Designing a minibinder against a Listeria DUF1877 family protein

The starting design was a helical minibinder of 66 residues, modelled against a DUF1877 family protein from Listeria. All structures and outcomes here are computed predictions, and experiments might show otherwise.

Target sequence: MGIIACYMESDISIVNELKKLSGEDCFEYVDELEESETLELFDMDKMWDVLHFFMTTDVSISSREKDLLSKSIYGSCIIEDDMGILSYITLEELSLIVKELDNFDVQKTLENFDPKILEQQEIYPDIWLTEDKEELKNEIIAAYFGLKEFYHHMVTKKKMVVISIYG

Starting design: MPEFVERMLGEEFRRAFDAAERALEDAPPEELRDLYERAAAFFESEGNRAAAIRLRRFLRHLLRRR

The predicted pose of the binder on its target:
């Protein structure tokens, strides 16, 4: 098992329903929405922590840019953070985030990929010293492009995004 | 239920579950669903709703990969 980050097509109606709920009820409602298969979903798997690490520790990226990139992973508005993270991004913020995702050079940042640093910094999941390095890099790249493509599509559809990180 | 029975069932269950999950990595979807749904039902019967929610989420994740 593991802690999975999912990025779900949403709108203000869904966000308002989630805000009425708390704890386990929030995550059960997210479960129901995902099972309905009526909303687009990007499943980032376990790559959320490492992608966030590279986005926020790159010395060539300004503090403002790092803040927007951090929100691309964790959202901008927290609904729940006890059992896991449940958050959302408004359409206005999503447009700003997409521009920063477009500017982010994941391949250049991965030139600094060092499994020993990731393990030392306790980056989730605990795989950095045991899994194949090139496969790990490919998973991080896929997480970046998957997220960016999903967010572009949500902007085109004029949709909000609900983020759930739990497991 | 005695604490030692609950602890023993929980620990043995977790070990068996982790092994079964690894063995079912390439199994048909219904075998994974059965494993996770039985585990979720067990934790619900024990009053652990959070564990059941987590198990169902991870089942959906595994099924999306197929």
């Amino acid at each position: 098992m593991g802690i999975i980050a999912c990025y779900m097509e949403s709108d203000i109606s869904i966000v308002n329903e989630l805000k009425k709920l708390s704890g386990e009820d929030c995550f059960e409602y997210v479960d129901e929405l995902e099972e309905s298969e009526t909303l687009e979903l990007f499943d980032m798997d376990k790559m959320w922590d490492v992608l966030h690490f590279f986005m926020t520790t790159d010395v060539s990226i300004s503090s403002r840019e790092k803040d927007l990139l951090s929100k691309s992973i964790y959202g901008s508005c927290i609904i729940e953070d006890d059992m896991g993270i449940l958050s959302y991004i408004t359409l206005e913020e999503l447009s700003l985030i997409v521009k920063e995702l477009d500017n982010f050079d994941v391949q250049k940042t991965l030139e600094n990929f060092d499994p020993k640093i990731l393990e030392q910094q306790e980056i989730y999941p605990d795989i950095w010293l045991t899994e194949d390095k090139e496969e790990l890099k490919n998973e991080i790249i896929a997480a970046y492009f998957g997220l960016k493509e999903f967010y572009h599509h949500m902007v085109t559809k004029k949709k909000m995004v609900v983020i759930s990180i739990y497991g | 239920m005695p604490e030692f029975v609950e602890r023993m069932l929980g620990e043995e269950f977790r070990r068996a579950f982790d092994a079964a999950e690894r063995a079912l990595e390439d199994a048909p979807p219904e075998e994974l669903r059965d494993l996770y749904e039985r585990a979720a039902a067990f934790f619900e019967s024990e009053g652990n709703r959070a564990a059941a929610i987590r198990l169902r989420r991870f089942l959906r994740h595994l099924l999306r990969r197929r």

The binder lay against the target mainly through helix 4. Its R49 and R60 paired with acidic residues on the target's helices, while R57, H61 and R64 reached the strands. Binder I53 rested against target M83 and Y166, and binder F17, L55 and F58 gathered around target M1. This design served as the initial running best.

1. R57I was predicted to bind far worse than the starting design. In helix 4, the arginine had hydrogen-bonded to the backbone of target I4, S164 and Y166 and formed a salt bridge with target E34. Isoleucine's side chain can do neither, and the candidate could not be placed reliably on the target.

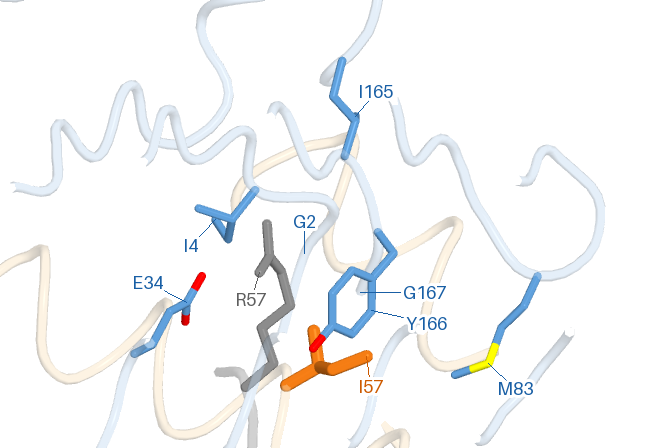
R57I laid onto the earlier pose near target I4, E34 and Y166, with the old side chain gray, the new one orange and target residues blue. Each close-up shows one of several predicted models, with close polar atoms joined by dashes; the text follows the consensus of the predictions, so the two can differ.

2. R57E was also predicted to be severely damaging. The binder adopted another pose, with the glutamate against target I3, Y166 and G167. A carboxylate cannot replace arginine as a hydrogen-bond donor, and target E34 would probably repel it at the original site.

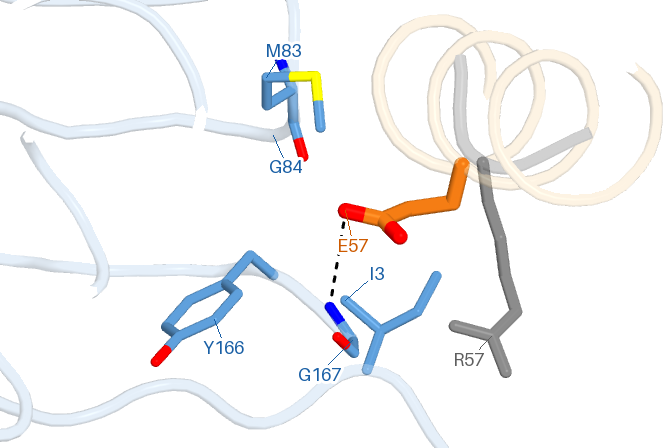
R57E near target I3, Y166 and G167, with the old binder laid onto the new pose.

3. R57H was predicted to be tolerated, performing about as well as the running best without displacing it. Histidine gave up the salt bridge to target E34 but kept the hydrogen bonds to the backbone of target I4 and Y166. Those bonds therefore seemed to matter more than the charge.

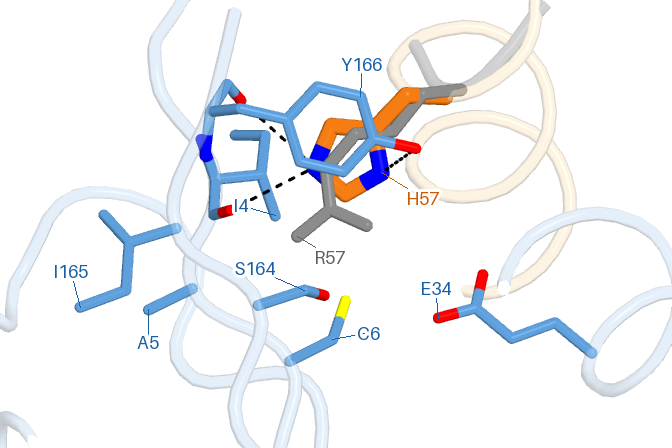
R57H with target I4, E34, S164 and Y166.

4. M1P was predicted to bind better and became the running best. The methionine at the binder's tip had made no lasting contact, whereas proline lay against target D49. Neighbouring binder P2 also settled against target W48, Y74 and I85. Two consecutive prolines may have stiffened the tip in a shape suited to this largely hydrophobic patch.

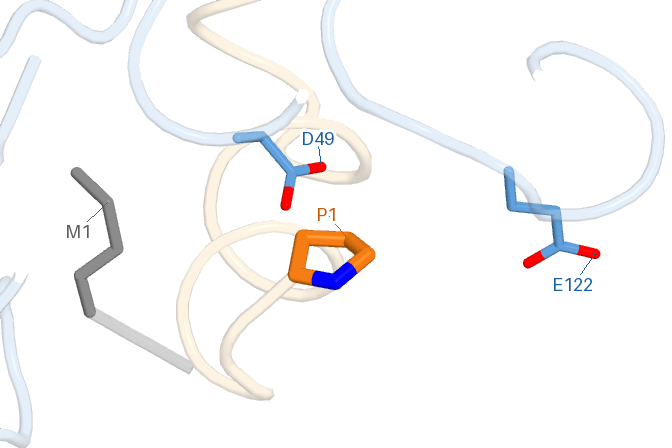
M1P near target D49 and E122, with the old binder laid onto the new pose.

5. V5A + F17R + R57H underperformed the running best in silico. In helix 1, alanine lost valine's contacts with target I3, W48 and Y124, and in helix 2, arginine lost phenylalanine's contact with target M1. The binder's terminal prolines lost contacts too. Because R57H alone had been tolerated, the two hydrophobic losses were the likelier causes.

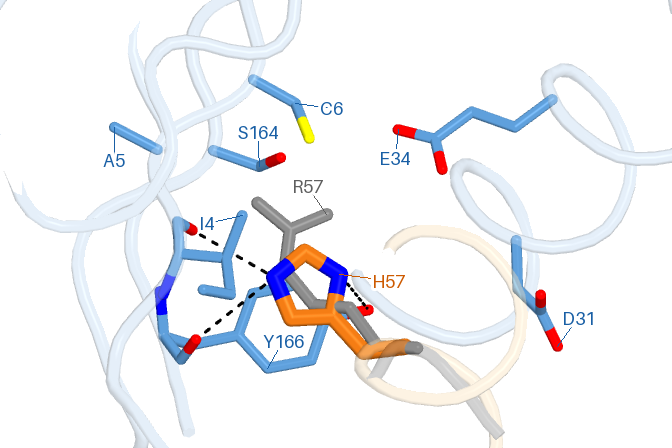
R57H, one of this candidate's replacements, with target I4, E34 and Y166.

6. With E21R, the binder was predicted to bind more weakly. The helix 2 glutamate had hydrogen-bonded to the backbone of target M1, while arginine found no steady partner, and binder P1 and P2 lost contacts as well. An acceptor apparently suited the start of the target chain better than a positively charged donor.

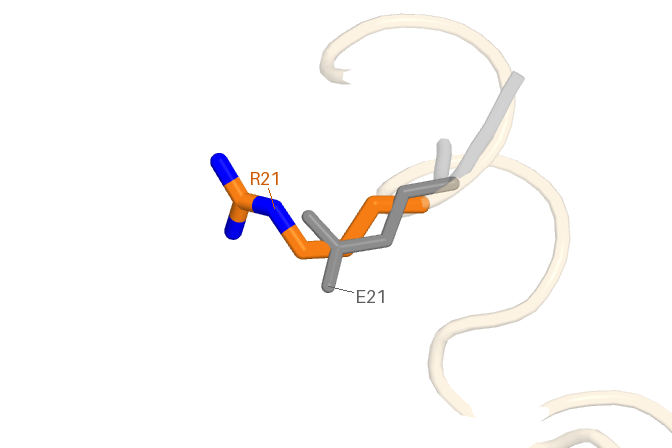
E21R, with the old binder laid onto the new pose and no target residue close enough to be drawn.

7. R57V fell far below the running best in silico. The binder shifted to a different pose, leaving valine against target I3 and G167 with none of arginine's hydrogen bonds. As with isoleucine, a branched hydrocarbon seemed unable to satisfy the target's backbone groups.

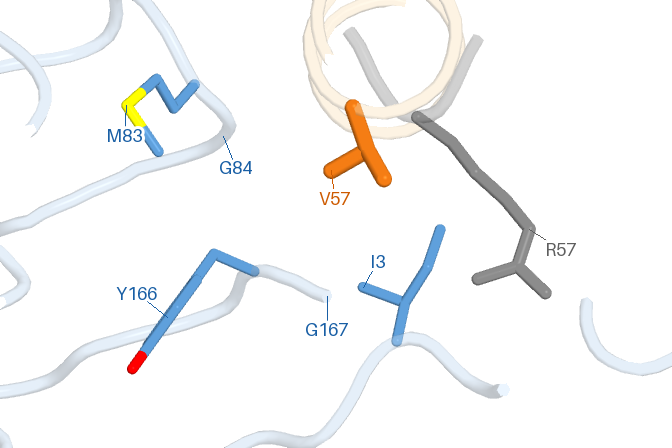
R57V near target I3, Y166 and G167, with the old binder laid onto the new pose.

8. R57Y was predicted to bind much more weakly, and no dependable pose emerged. Tyrosine can donate a hydrogen bond, but its hydroxyl sits at the far end of a large, rigid ring. It probably could not meet the backbone of target I4 and Y166 as flexible arginine and compact histidine had.

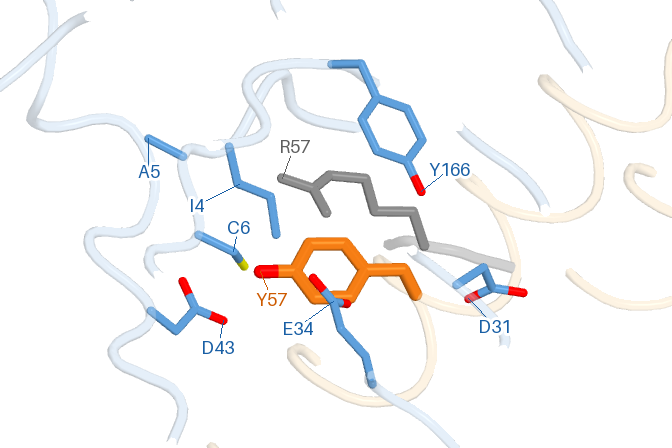
R57Y laid onto the earlier pose near target I4, E34, D43 and Y166.

9. F17N + L55V + R65H was predicted to bind worse. Binder N17 and V55 still touched target M1, although with smaller side chains. At the end of helix 4, histidine lost arginine's salt bridge to target D45 and only grazed target D43. Thinner packing or the missing charge pair could have been responsible.

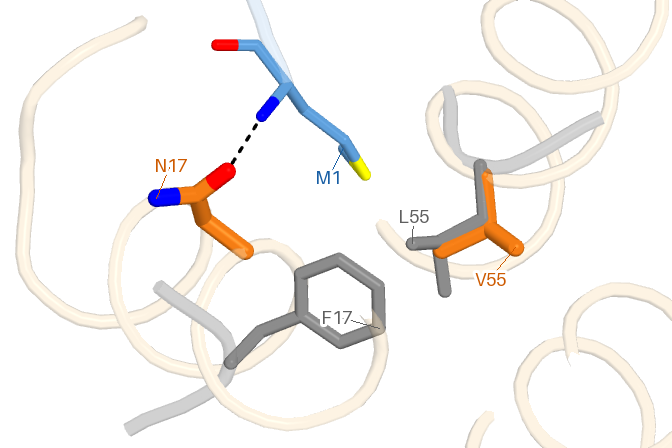
F17N and L55V around target M1.

10. L9I + E44R + R57H outperformed the running best in silico and took its place, with P1 retained. In helix 3, the glutamate had sat near the like charge of target E28, and arginine turned that encounter into a salt bridge. Binder I9 kept leucine's contact with target Y124 but not with I3, and H57 preserved the backbone bonds to target I4 and Y166. Binder R56 also gained salt bridges to target D31 and E35. The charge reversal was an attractive explanation, but this candidate alone could not establish it.

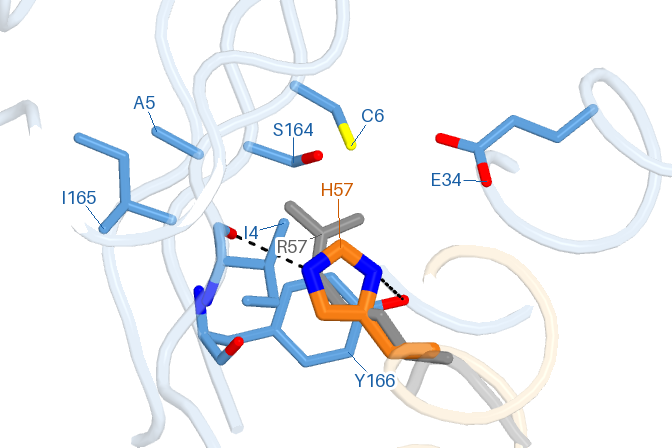
R57H, one of this candidate's replacements, with target I4, C6 and Y166.

11. F17R on its own was predicted to be strongly damaging. Arginine still touched target M1 and even added a hydrogen bond to its backbone, but binder V5 and I9 came away from target Y124. The phenyl ring may have organised a hydrophobic cluster around the target methionine that a charged side chain could not sustain.

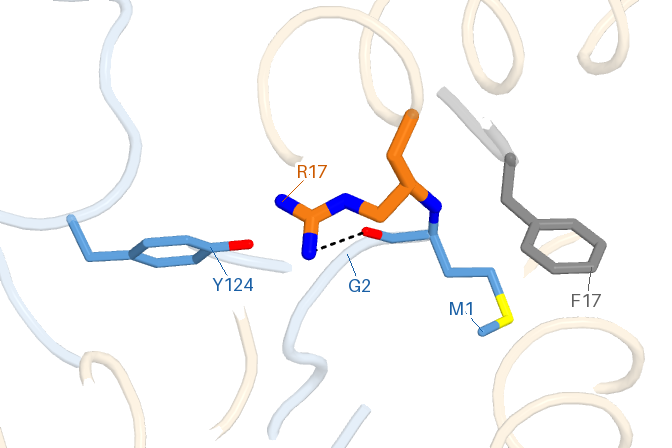
F17R near target M1, G2 and Y124, with the old binder laid onto the new pose.

12. V5A was predicted to bind worse than the running best. Valine had spanned target I3, W48 and Y124, whereas alanine reached only I3, and binder P1 and P2 lost contacts. Valine's extra bulk probably helped seat the binder's tip. Both hydrophobic replacements from candidate 5 had thus been unfavourable separately, on this later background.

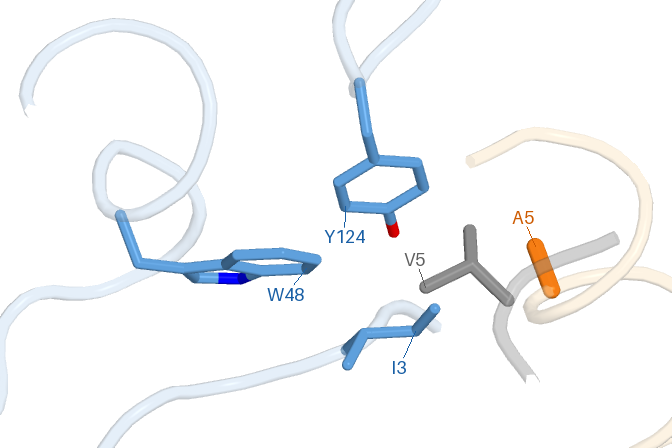
V5A with target I3, W48 and Y124.

13. For P1R, the prediction was far weaker binding. Arginine formed a salt bridge with target D49 and a hydrogen bond to the backbone of target E122. However, binder P2 left target W48, and binder F4 and V5 left target I3. Like the original methionine, this flexible residue seemed to position its neighbours less well than proline, despite its new polar bonds.

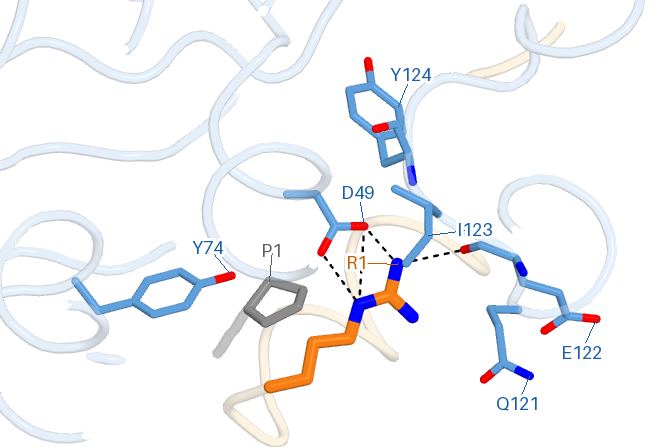
P1R near target D49 and E122, with the old binder laid onto the new pose.

14. The reversion R44E underperformed in silico. The salt bridge with target E28 gave way to two neighbouring negative charges, and binder R56 lost its pairing with target D31. By isolating position 44, this candidate supported a contribution from E44R to the gain in candidate 10.

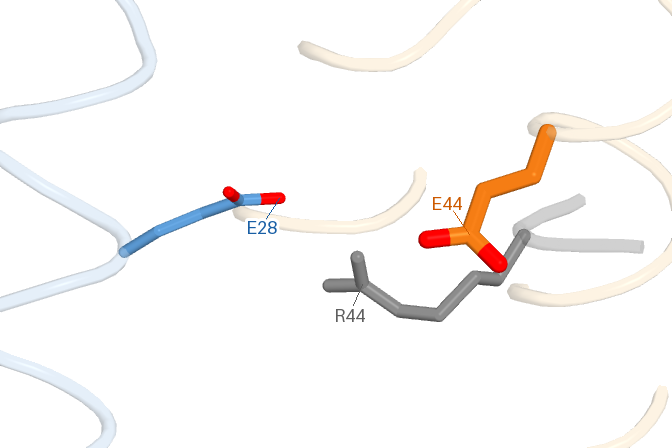
R44E beside target E28.

15. F17R + D26T + F42E was predicted to bind far worse. Binder positions 26, in a loop, and 42, in helix 3, had no steady target contact before or after. R17 lay against target M1 and G2, but binder R14 and D18 lost their hydrogen bonds to the M1 backbone. F17R alone had caused a large predicted loss, so the effects of the other replacements remained unknown.

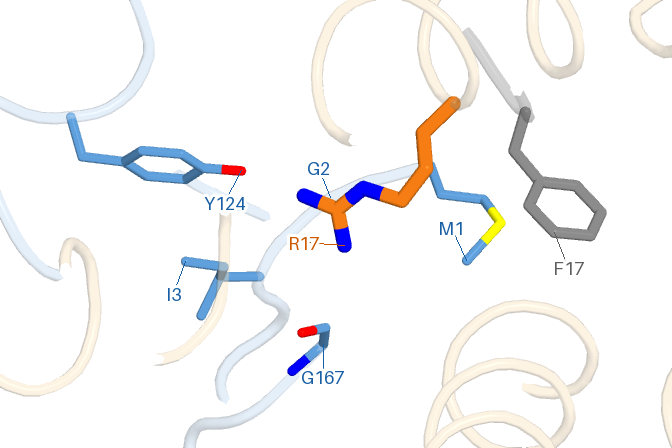
F17R, one of this candidate's replacements, with target M1, G2 and I3.

16. F4L was predicted to be highly damaging. In helix 1, phenylalanine had nestled among target I3, G84, I85 and I165. Leucine kept only I85 and turned to target Y74, while binder P1 and P2 lost contacts. Hydrophobicity alone seemed insufficient at a site that suited a broad, flat ring.

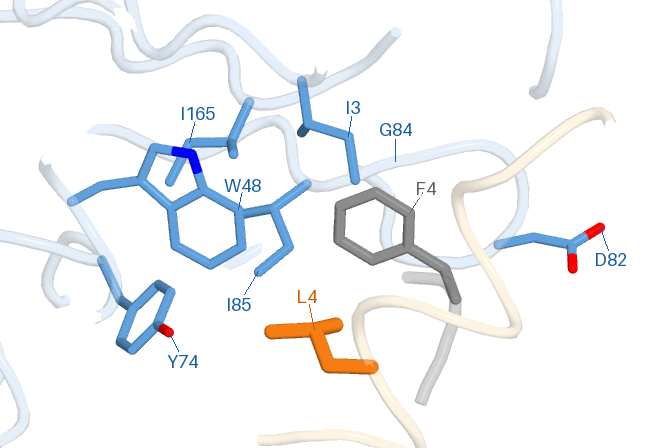
F4L among target I3, Y74, G84, I85 and I165.

17. Y36L + H57R + R65K was predicted to bind more weakly than the running best. In helix 3, leucine lost tyrosine's contact with target M1, and binder L55 lost hold of that residue too. R57 regained the salt bridge to target E34, and K65 kept the one to target D45. The loss around M1 was a plausible cause, although Y36L was not tested alone.

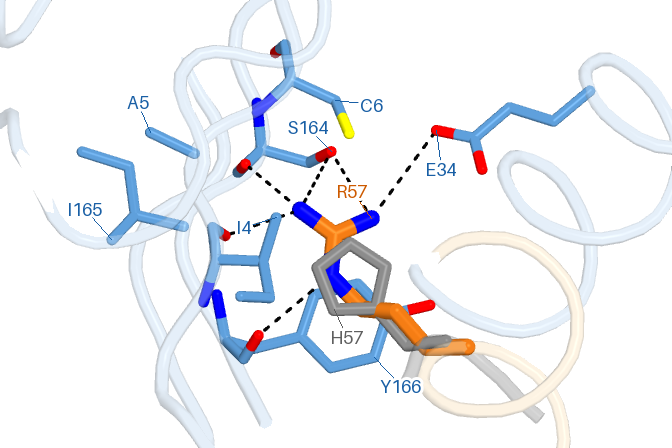
H57R, one of this candidate's replacements, with target I4, E34, S164 and Y166.

The best design overall was candidate 10, which carried M1P + L9I + E44R + R57H. It had a confidently modelled interface and was predicted to bind more tightly than the starting design.

Final design: PPEFVERMIGEEFRRAFDAAERALEDAPPEELRDLYERAAAFFRSEGNRAAAIRLRHFLRHLLRRR

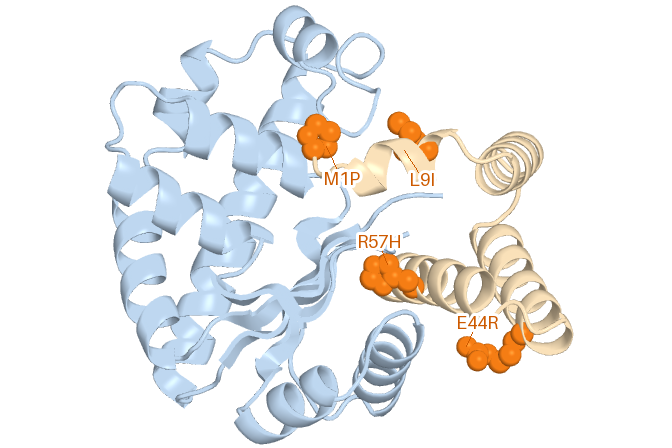
The final complex, with the target pale blue, the binder pale orange and the side chains that differ from the start shown as orange spheres.

For this target, the predictions favoured a binder with three features. The first was a close hydrophobic fit at its tip: proline at position 1, phenylalanine at 4 and valine at 5, with P2 helping to cover the surface formed by target I3, W48, Y74 and I85. The second was an enclosure for target M1, with phenylalanine at binder position 17 and an acceptor such as glutamate at 21. The third was polar complementarity: histidine or arginine at binder position 57 to bond with the backbone of target I4 and Y166, and arginine at 44 facing target E28. Binder R49, R56, R60, R64 and R65 also met acidic target residues, though none was tested singly.

The predictions disfavoured branched hydrophobic, acidic or bulky aromatic side chains at binder position 57, an acid at 44, smaller residues at 4 or 5, and arginine at 1, 17 or 21. A new polar bond did not help when the surrounding hydrophobic packing was lost with it.